# Nanobody substitutions against a Bathyarchaeota methyltransferase

The target was probable ribosomal RNA small subunit methyltransferase A from unclassified Candidatus Bathyarchaeota.

Target sequence: MRERLTMDFKDVVQTLIRVGIISPKRRLGQYFMVDENILRRLVDYAYISNGDVVLEIGAGIGLLTKLLSEKAKTVYAVELDHKLVNYLKSRFPDGSNVKIVEGDFLKIGIKGFNKVVSNPPYAISTPMILKLIKEKPDIIVLTLQEEFARKLCAKPGDTEYGRLTVLTYLNYEVEIMEKIPREAFYPRSKVNSVAVRLKLKTHALDSVAFENAEKIVTKAFSLRNKTLNAFIKKTFPNMQLHYDPKIRVYQTPPEVFLEIAERFLRRQIDKN

Starting nanobody, numbered sequentially rather than by an antibody scheme: EVQLVESGGGLVQAGGSLRLSCVASGITVSTSILAWYRQPPGNERDWVATIYQEKLVYADSVKGRFTVSRDNAKNTLYLQMNSLEPEDTATYYCWDPFGIIWGQGTLVTVSS

Modelled complex:
């Protein structure tokens, strides 16, 4: 009985293949989550209630979409594949609380959502997260490659510690919620996956402050292996900032980058 | 809510014919994906056929003998079974992949 639900989702995928809505030969970009229990836990991790407007990126065949629609006020389900969009519209008619949006999430302007719950395409993980942390929904729950999630959770000095680590830290608390077995995907995943929750911080930066920080952090990590003081001297020659002379950019805590960004922004405001 | 009610099963001799019906509510048969499955006694369910819009796909074991059709006015899916064989003996189910709902099925028994 317990495994019947997982088998039923595999039968759903097989049915869609049989009628040509999805193609097994598009293996590089089409992995479907077929474990209902995991999908329900993704919804639970986001604390979805009937007041929430939820964004789903990469709705696929609509399994997570259906679960979200049972709890949320509104679901915006973004899907790029035209055949999948037509199928989704046949299952979620115009009067439902699900709004099917055909398009590339990175290129469209969806507004008014306060939570994100998605099993998105892994290929867009970096630009997707950068877009989301600027738009500042309250909670973001995603499936991600485990290796990529380590980047989000990396500490100063770690190999994976970088630009995305710092920028995400500025607005979000990141928590790995669970490991997802490869068998939860159809076809079976070739990589390890995790469920990750990002919660918006109380003192998240406004858009002006974040854009300023983004420019500075991006420039700093282009000089990842230089000392922090060398980066400051090259980029801000007139600022009187002195840190440990041995500390390099990749070893620098995110709070220090925030301090540098805030001082630069204040200096620009005072100059004008 | 989606509901699917199968009927039309019964006892038939080998070589005979039988027509199964699946009356749907909560979905529109003409625009939905629907499938027929069967479960032989003591065995797992086997896929029989799938219909979506103009696309009809059959399992190899029934191709040429079984035909799926629908009556949109009655919101009903049909399975016409011809040249029945004893191995076609099973409980036959109509299935909506999106609702993940199985009916109680309708028993078809093919005697030698």
């Amino acid at each position: 009985m317990r495994e019947r639900l997982t088998m039923d989702f595999k039968d759903v995928v097989q049915t869609l293949i049989r009628v040509g809505i999805i193609s097994p030969k598009r293996r590089l970009g089409q992995y479907f989550m077929v474990d209902e229990n995991i999908l329900r836990r993704l919804v639970d991790y986001a604390y979805i209630s009937n007041g929430d407007v939820v964004l789903e990126i990469g709705a696929g065949i609509g399994l997570l979409t259906k679960l979200l629609s049972e709890k949320a006020k509104t679901v915006y389900a973004v899907e790029l594949d035209h055949k999948l969009v037509n199928y989704l519209k046949s299952r979620f008619p115009d009067g439902s609380n699900v709004k099917i949006v055909e398009g590339d999430f990175l290129k469209i302007g969806i507004k008014g959502f306060n939570k994100v719950v998605s099993n998105p395409p892994y290929a867009i993980s970096t630009p997707m997260i950068l877009k989301l942390i600027k738009e500042k929904p309250d909670i973001i729950v995603l499936t991600l490659q485990e290796e990529f999630a380590r980047k989000l959770c990396a500490k100063p000095g770690d190999t994976e510690y970088g630009r995305l680590t710092v920028l995400t830290y500025l607005n979000y608390e990141v928590e790995i919620m669970e490991k997802i077995p490869r068998e939860a995907f159809y076809p079976r995943s070739k990589v390890n996956s995790v469920a990750v929750r990002l919660k918006l911080k109380t003192h998240a930066l406004d858009s002006v402050a974040f854009e300023n920080a983004e420019k500075i952090v991006t420039k700093a990590f282009s000089l990842r292996n230089k000392t922090l003081n060398a980066f400051i001297k090259k980029t801000f020659p007139n600022m009187q900032l002195h840190y440990d002379p041995k500390i390099r950019v990749y070893q620098t805590p995110p709070e220090v980058f925030l301090e540098i960004a805030e001082r630069f922004l204040r200096r620009q405001i005072d100059k004008n | 809510e989606v509901q699917l009610v199968e009927s039309g099963g019964g006892l038939v001799q080998a070589g005979g014919s039988l027509r199964l019906s699946c009356v749907a509510s909560g979905i529109t048969v003409s625009t939905s994906i629907l499938a027929w499955y069967r479960q032989p006694p003591g065995n797992e369910r086997d896929w029989v056929a799938t219909i979506y819009q103009e696309k009809l796909v059959y399992a190899d074991s029934v191709k040429g003998r079984f035909t799926v059709s629908r009556d949109n006015a009655k919101n009903t899916l049909y399975l016409q079974m011809n040249s029945l064989e004893p191995e076609d003996t099973a409980t036959y189910y109509c299935w909506d992949p999106f609702g993940i709902i199985w009916g109680q099925g309708t028993l078809v028994t093919v005697s030698s």

Nothing here was measured; every structure and every effect on binding is a prediction.

## 1. I27→L and S32→G

Both substitutions lay in the binder's CDR1, where I27 and S32 only grazed target R91. Against the parent, the starting nanobody, the pair was predicted to leave binding about unchanged. Neither new residue held a steady target contact, although binder I33 gained packing on target T15. The pair was not kept.

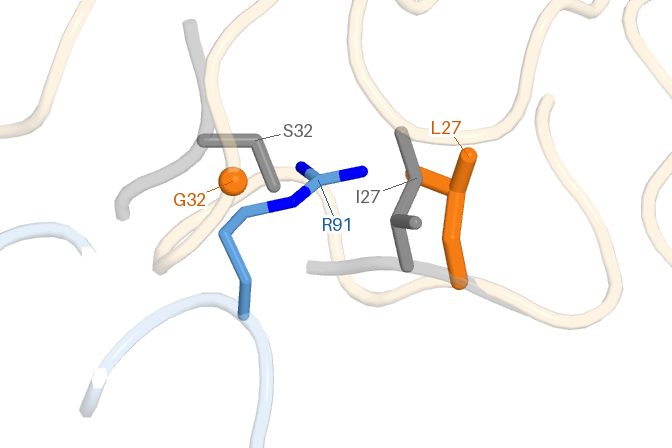
I27→L and S32→G near target R91, with old side chains in gray, new ones in orange and target residues in blue. In every panel, a dashed line is a polar contact in that particular model; only those that persist from model to model count as bonds in the text.

## 2. I27→L

This mutant changed only binder I27, on the fringe of target R91, to its isomer leucine. Relative to the parent, it was likely neutral for binding. L27 made no lasting contact, and binder F98 lost its packing on target G62. Either aliphatic shape seemed acceptable, and the parent stayed.

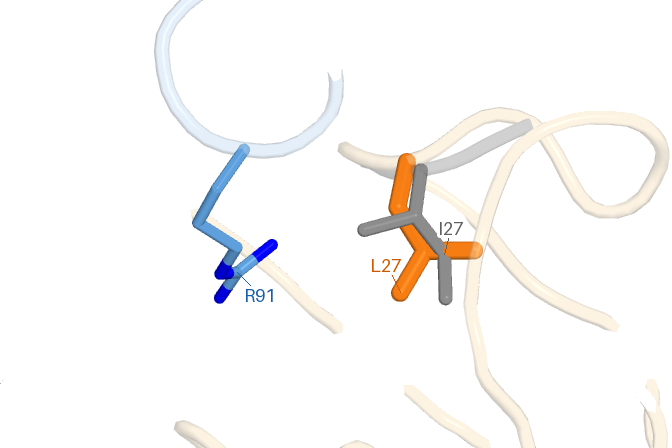
I27→L beside target R91.

## 3. P97→Y

In CDR3, P97 rested against target V12 and T15 on a helix. The predicted effect of P97→Y was a large impairment. The mutant could not be placed reliably on the target, leaving its contacts unknown. Tyrosine may have been too bulky so close to the helix, and proline was retained.

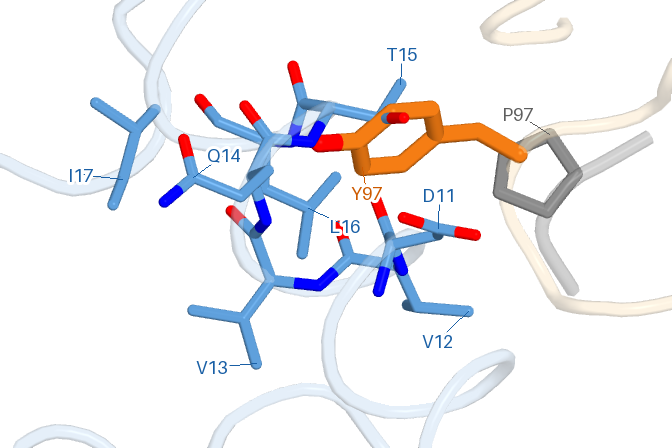
P97→Y laid onto the parent's pose, with target residues D11 through I17.

## 4. I33→D

Aspartate replaced CDR1 residue I33, which lay against target I21 and Y87. This was predicted to make a far poorer binder than the parent, and no dependable pose emerged. Burying a carboxylate among these largely nonpolar neighbours would probably cost hydration with little in return. The substitution was dropped.

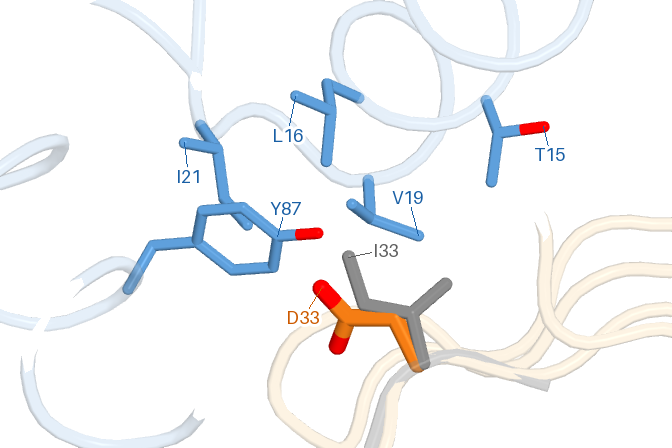
I33→D laid onto the parent's pose, with target T15, L16, V19, I21 and Y87.

## 5. G99→W

CDR3 residue G99 had no steady contact with the target. Relative to the parent, G99→W was likely neutral for binding. The indole reached target K66 and binder S32 hydrogen-bonded to target R91, but binder F98 came away from target G62 and Y87. Gains and losses may have cancelled, and glycine stayed.

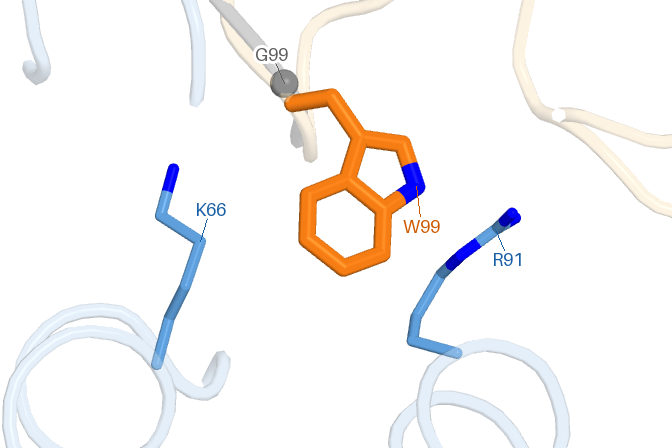
G99→W with target K66 and R91.

## 6. W95→M

At the base of CDR3, W95 covered target D11 and V12. For binding, W95→M was a probable impairment. Methionine still met D11 but lost V12, while binder T50 picked up target T15. A thin, flexible chain presumably covered the valine less well than a flat ring. The parent kept tryptophan.

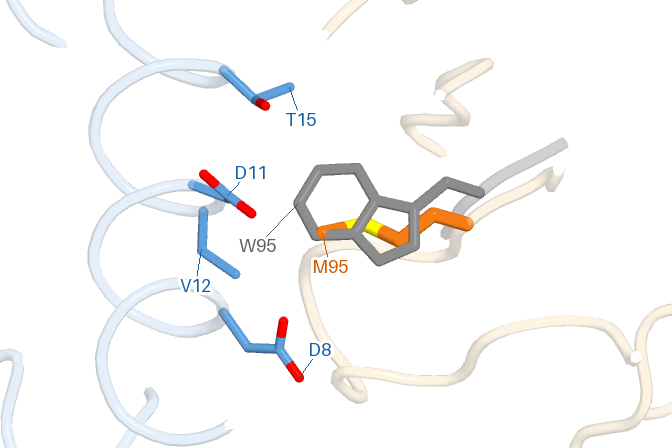
W95→M with target D8, D11, V12 and T15.

## 7. I27→G

This substitution removed the side chain of binder I27, which just brushed target R91. It was predicted to give a poorer binder than the parent and was discarded. G27 had no steady target contact, but neither had the tolerated leucine, so contacts did not explain the result. A large aliphatic residue might help hold CDR1 in shape.

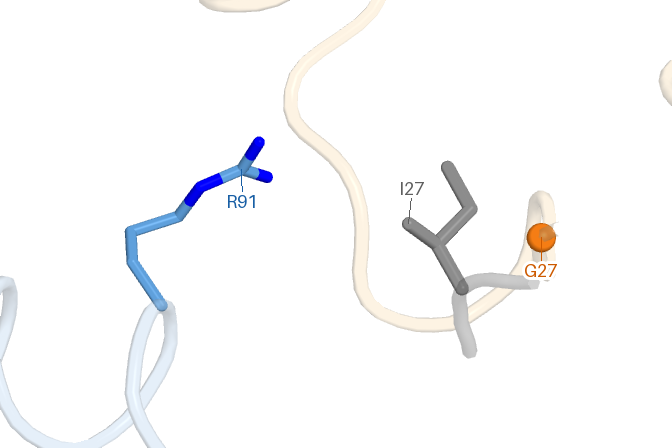
I27→G beside target R91.

## 8. I33→V and Y52→L

Two binder side chains were made smaller: I33, which touched target I21 and Y87, and Y52 in CDR2, which touched target V19 and I21. Relative to the parent, the pair was likely detrimental to binding and was set aside. The mutant's pose was uncertain. Reduced coverage around I21 was a plausible cause, though this mutant could not separate the two effects.

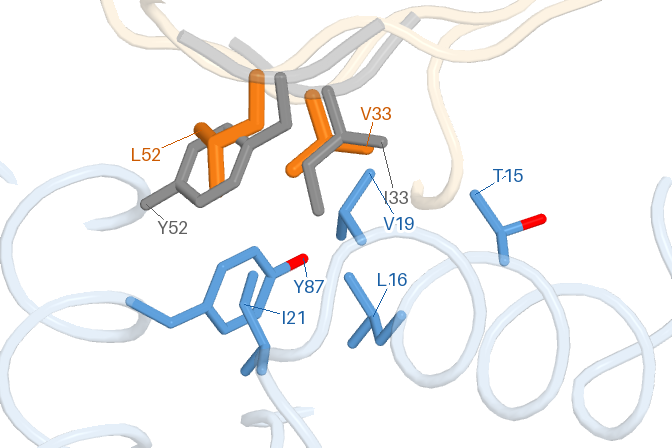
I33→V and Y52→L laid onto the parent's pose, with target T15, L16, V19, I21 and Y87.

## 9. F98→Q

In CDR3, F98 sat among target G62, K66, Y87 and R91. For binding, F98→Q was a probable improvement. Glutamine kept the Y87 contact and added a hydrogen bond to target S90, although the salt bridge between binder D96 and target R91 disappeared. This fairly polar patch may have suited an amide better than a phenyl ring. The mutant became the parent.

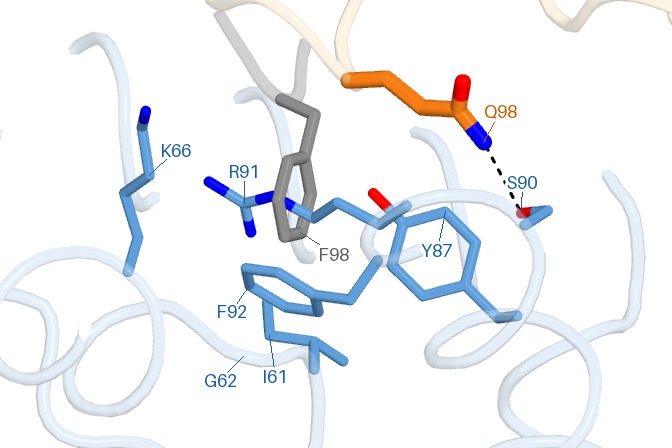
F98→Q with target residues including G62, K66, Y87, S90 and R91.

## 10. I33→V

In the new parent, binder I33 leaned on target Y87. Shortening it to valine, with Y52 intact, was predicted to make a poorer binder. V33 touched target L16 and Y87, and binder Q98 gained packing on target R91, so the contacts offered no clear explanation. Isoleucine may simply have filled the space better, and it stayed.

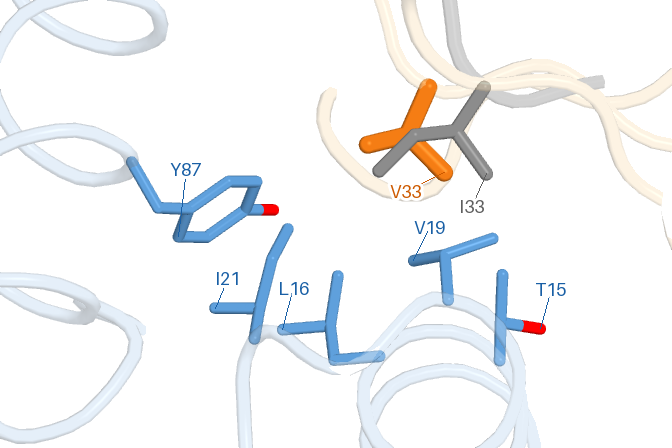
I33→V with target T15, L16, V19, I21 and Y87.

## 11. P97→V

Binder P97 now contacted only target V12. Relative to the parent, P97→V was likely beneficial for binding. Valine reached both V12 and T15 of the target. Its compact, branched side chain probably fitted the helix surface better than proline, without the bulk of tyrosine. It was carried forward alongside F98→Q.

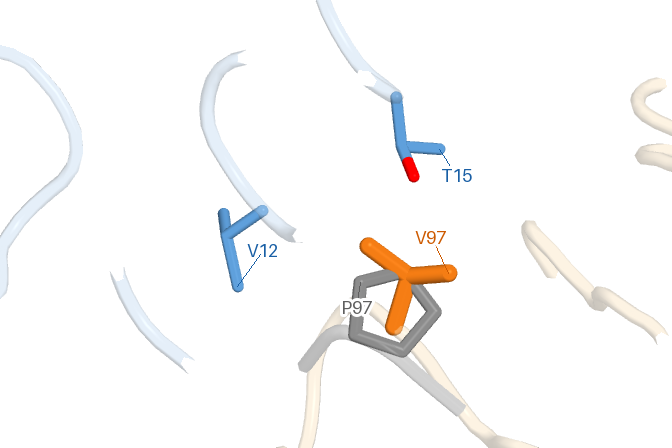
P97→V with target V12 and T15.

## 12. S32→N and W95→F

Binder S32 had no steady target contact, whereas W95 lay over target D11 and V12. Together, S32→N and W95→F were a probable improvement in binding. N32 made no lasting contact, and F95 kept V12. Elsewhere, binder framework residue Y37 gained a hydrogen bond to target T15, and binder Q98 met target R91.

The smaller ring may have let the framework settle closer, but neither substitution was tried alone, so neither could take the credit. Both entered the parent.

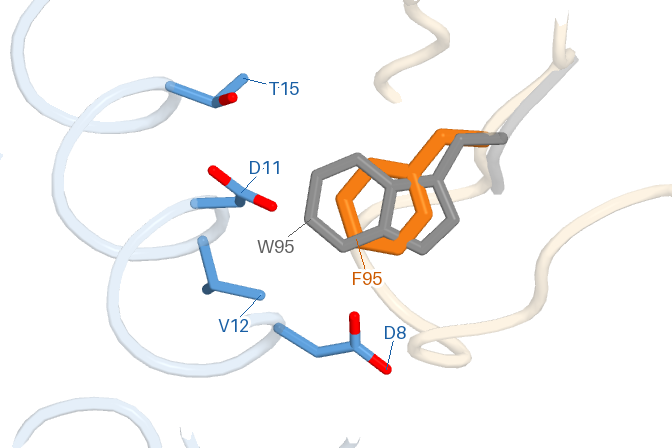
W95→F with target D8, D11, V12 and T15.

## 13. I33→T

Threonine, similar to valine in shape but polar, replaced binder I33 beside target Y87. Against the parent, this was predicted to yield a much poorer binder. T33 held no steady contact, and binder R45 lost its salt bridge to target D11. Taken with aspartate and valine, this suggested that both size and hydrophobicity mattered here. Isoleucine was retained.

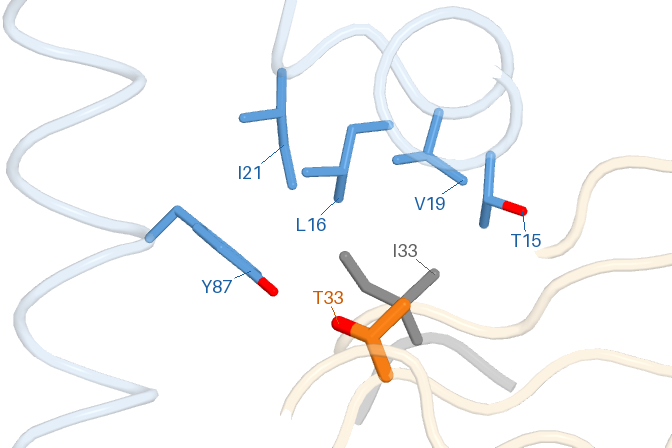
I33→T with target T15, L16, V19, I21 and Y87.

## 14. F95→I

The ring of binder F95 rested on target V12. Relative to the parent, F95→I was likely very detrimental to binding. Isoleucine touched target M7 instead, and the hydrogen bond from binder Y37 to target T15 was lost. As with methionine, hydrophobicity without a ring seemed insufficient to cover V12. The parent kept phenylalanine.

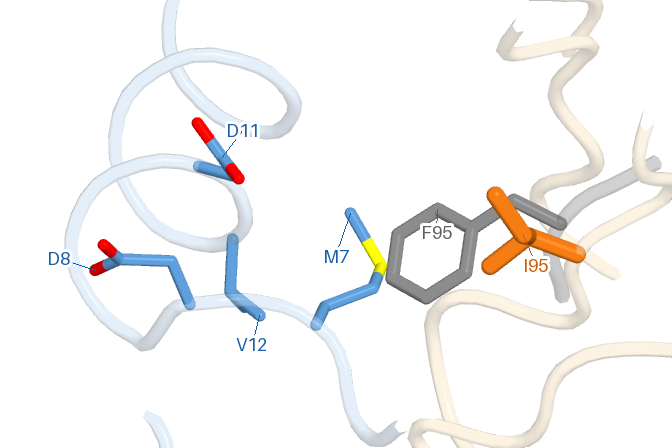
F95→I with target M7, D8, D11 and V12.

## The best design and what the predictions favored

The best design was mutant 12, carrying S32→N, W95→F, P97→V and F98→Q. It was predicted to be a far better binder than the starting nanobody, and its interface was modelled with confidence.

Final sequence: EVQLVESGGGLVQAGGSLRLSCVASGITVSTNILAWYRQPPGNERDWVATIYQEKLVYADSVKGRFTVSRDNAKNTLYLQMNSLEPEDTATYYCFDVQGIIWGQGTLVTVSS

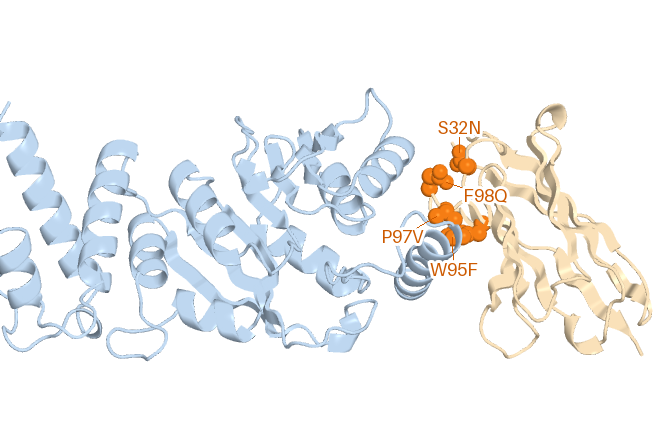
The final complex, with the target in pale blue, the binder in pale orange and side chains that differ from the start as orange spheres.

The predictions favored closely fitted nonpolar side chains against target V12, T15 and Y87. On the binder, that meant an aromatic ring at 95 (phenylalanine did best, in company with N32), a compact valine at 97 and isoleucine at 33. At the polar edge formed by target S90 and R91, they favored a hydrogen-bonding glutamine at 98.

Other binder residues completed the modelled interface, though none was varied alone. In CDR2, T50, Y52 and K55 gathered around target V19, while I100 in CDR3 covered target D8, F9 and V12. In the framework, R45 formed salt bridges with target D8 and D11, Y37 and W102 hydrogen-bonded to target T15 and D8 respectively, and W47 lay against target R18.

The predictions argued against a smaller, polar or charged residue at binder position 33, loss of the ring at 95, a side chain as bulky as tyrosine at 97, and glycine at 27.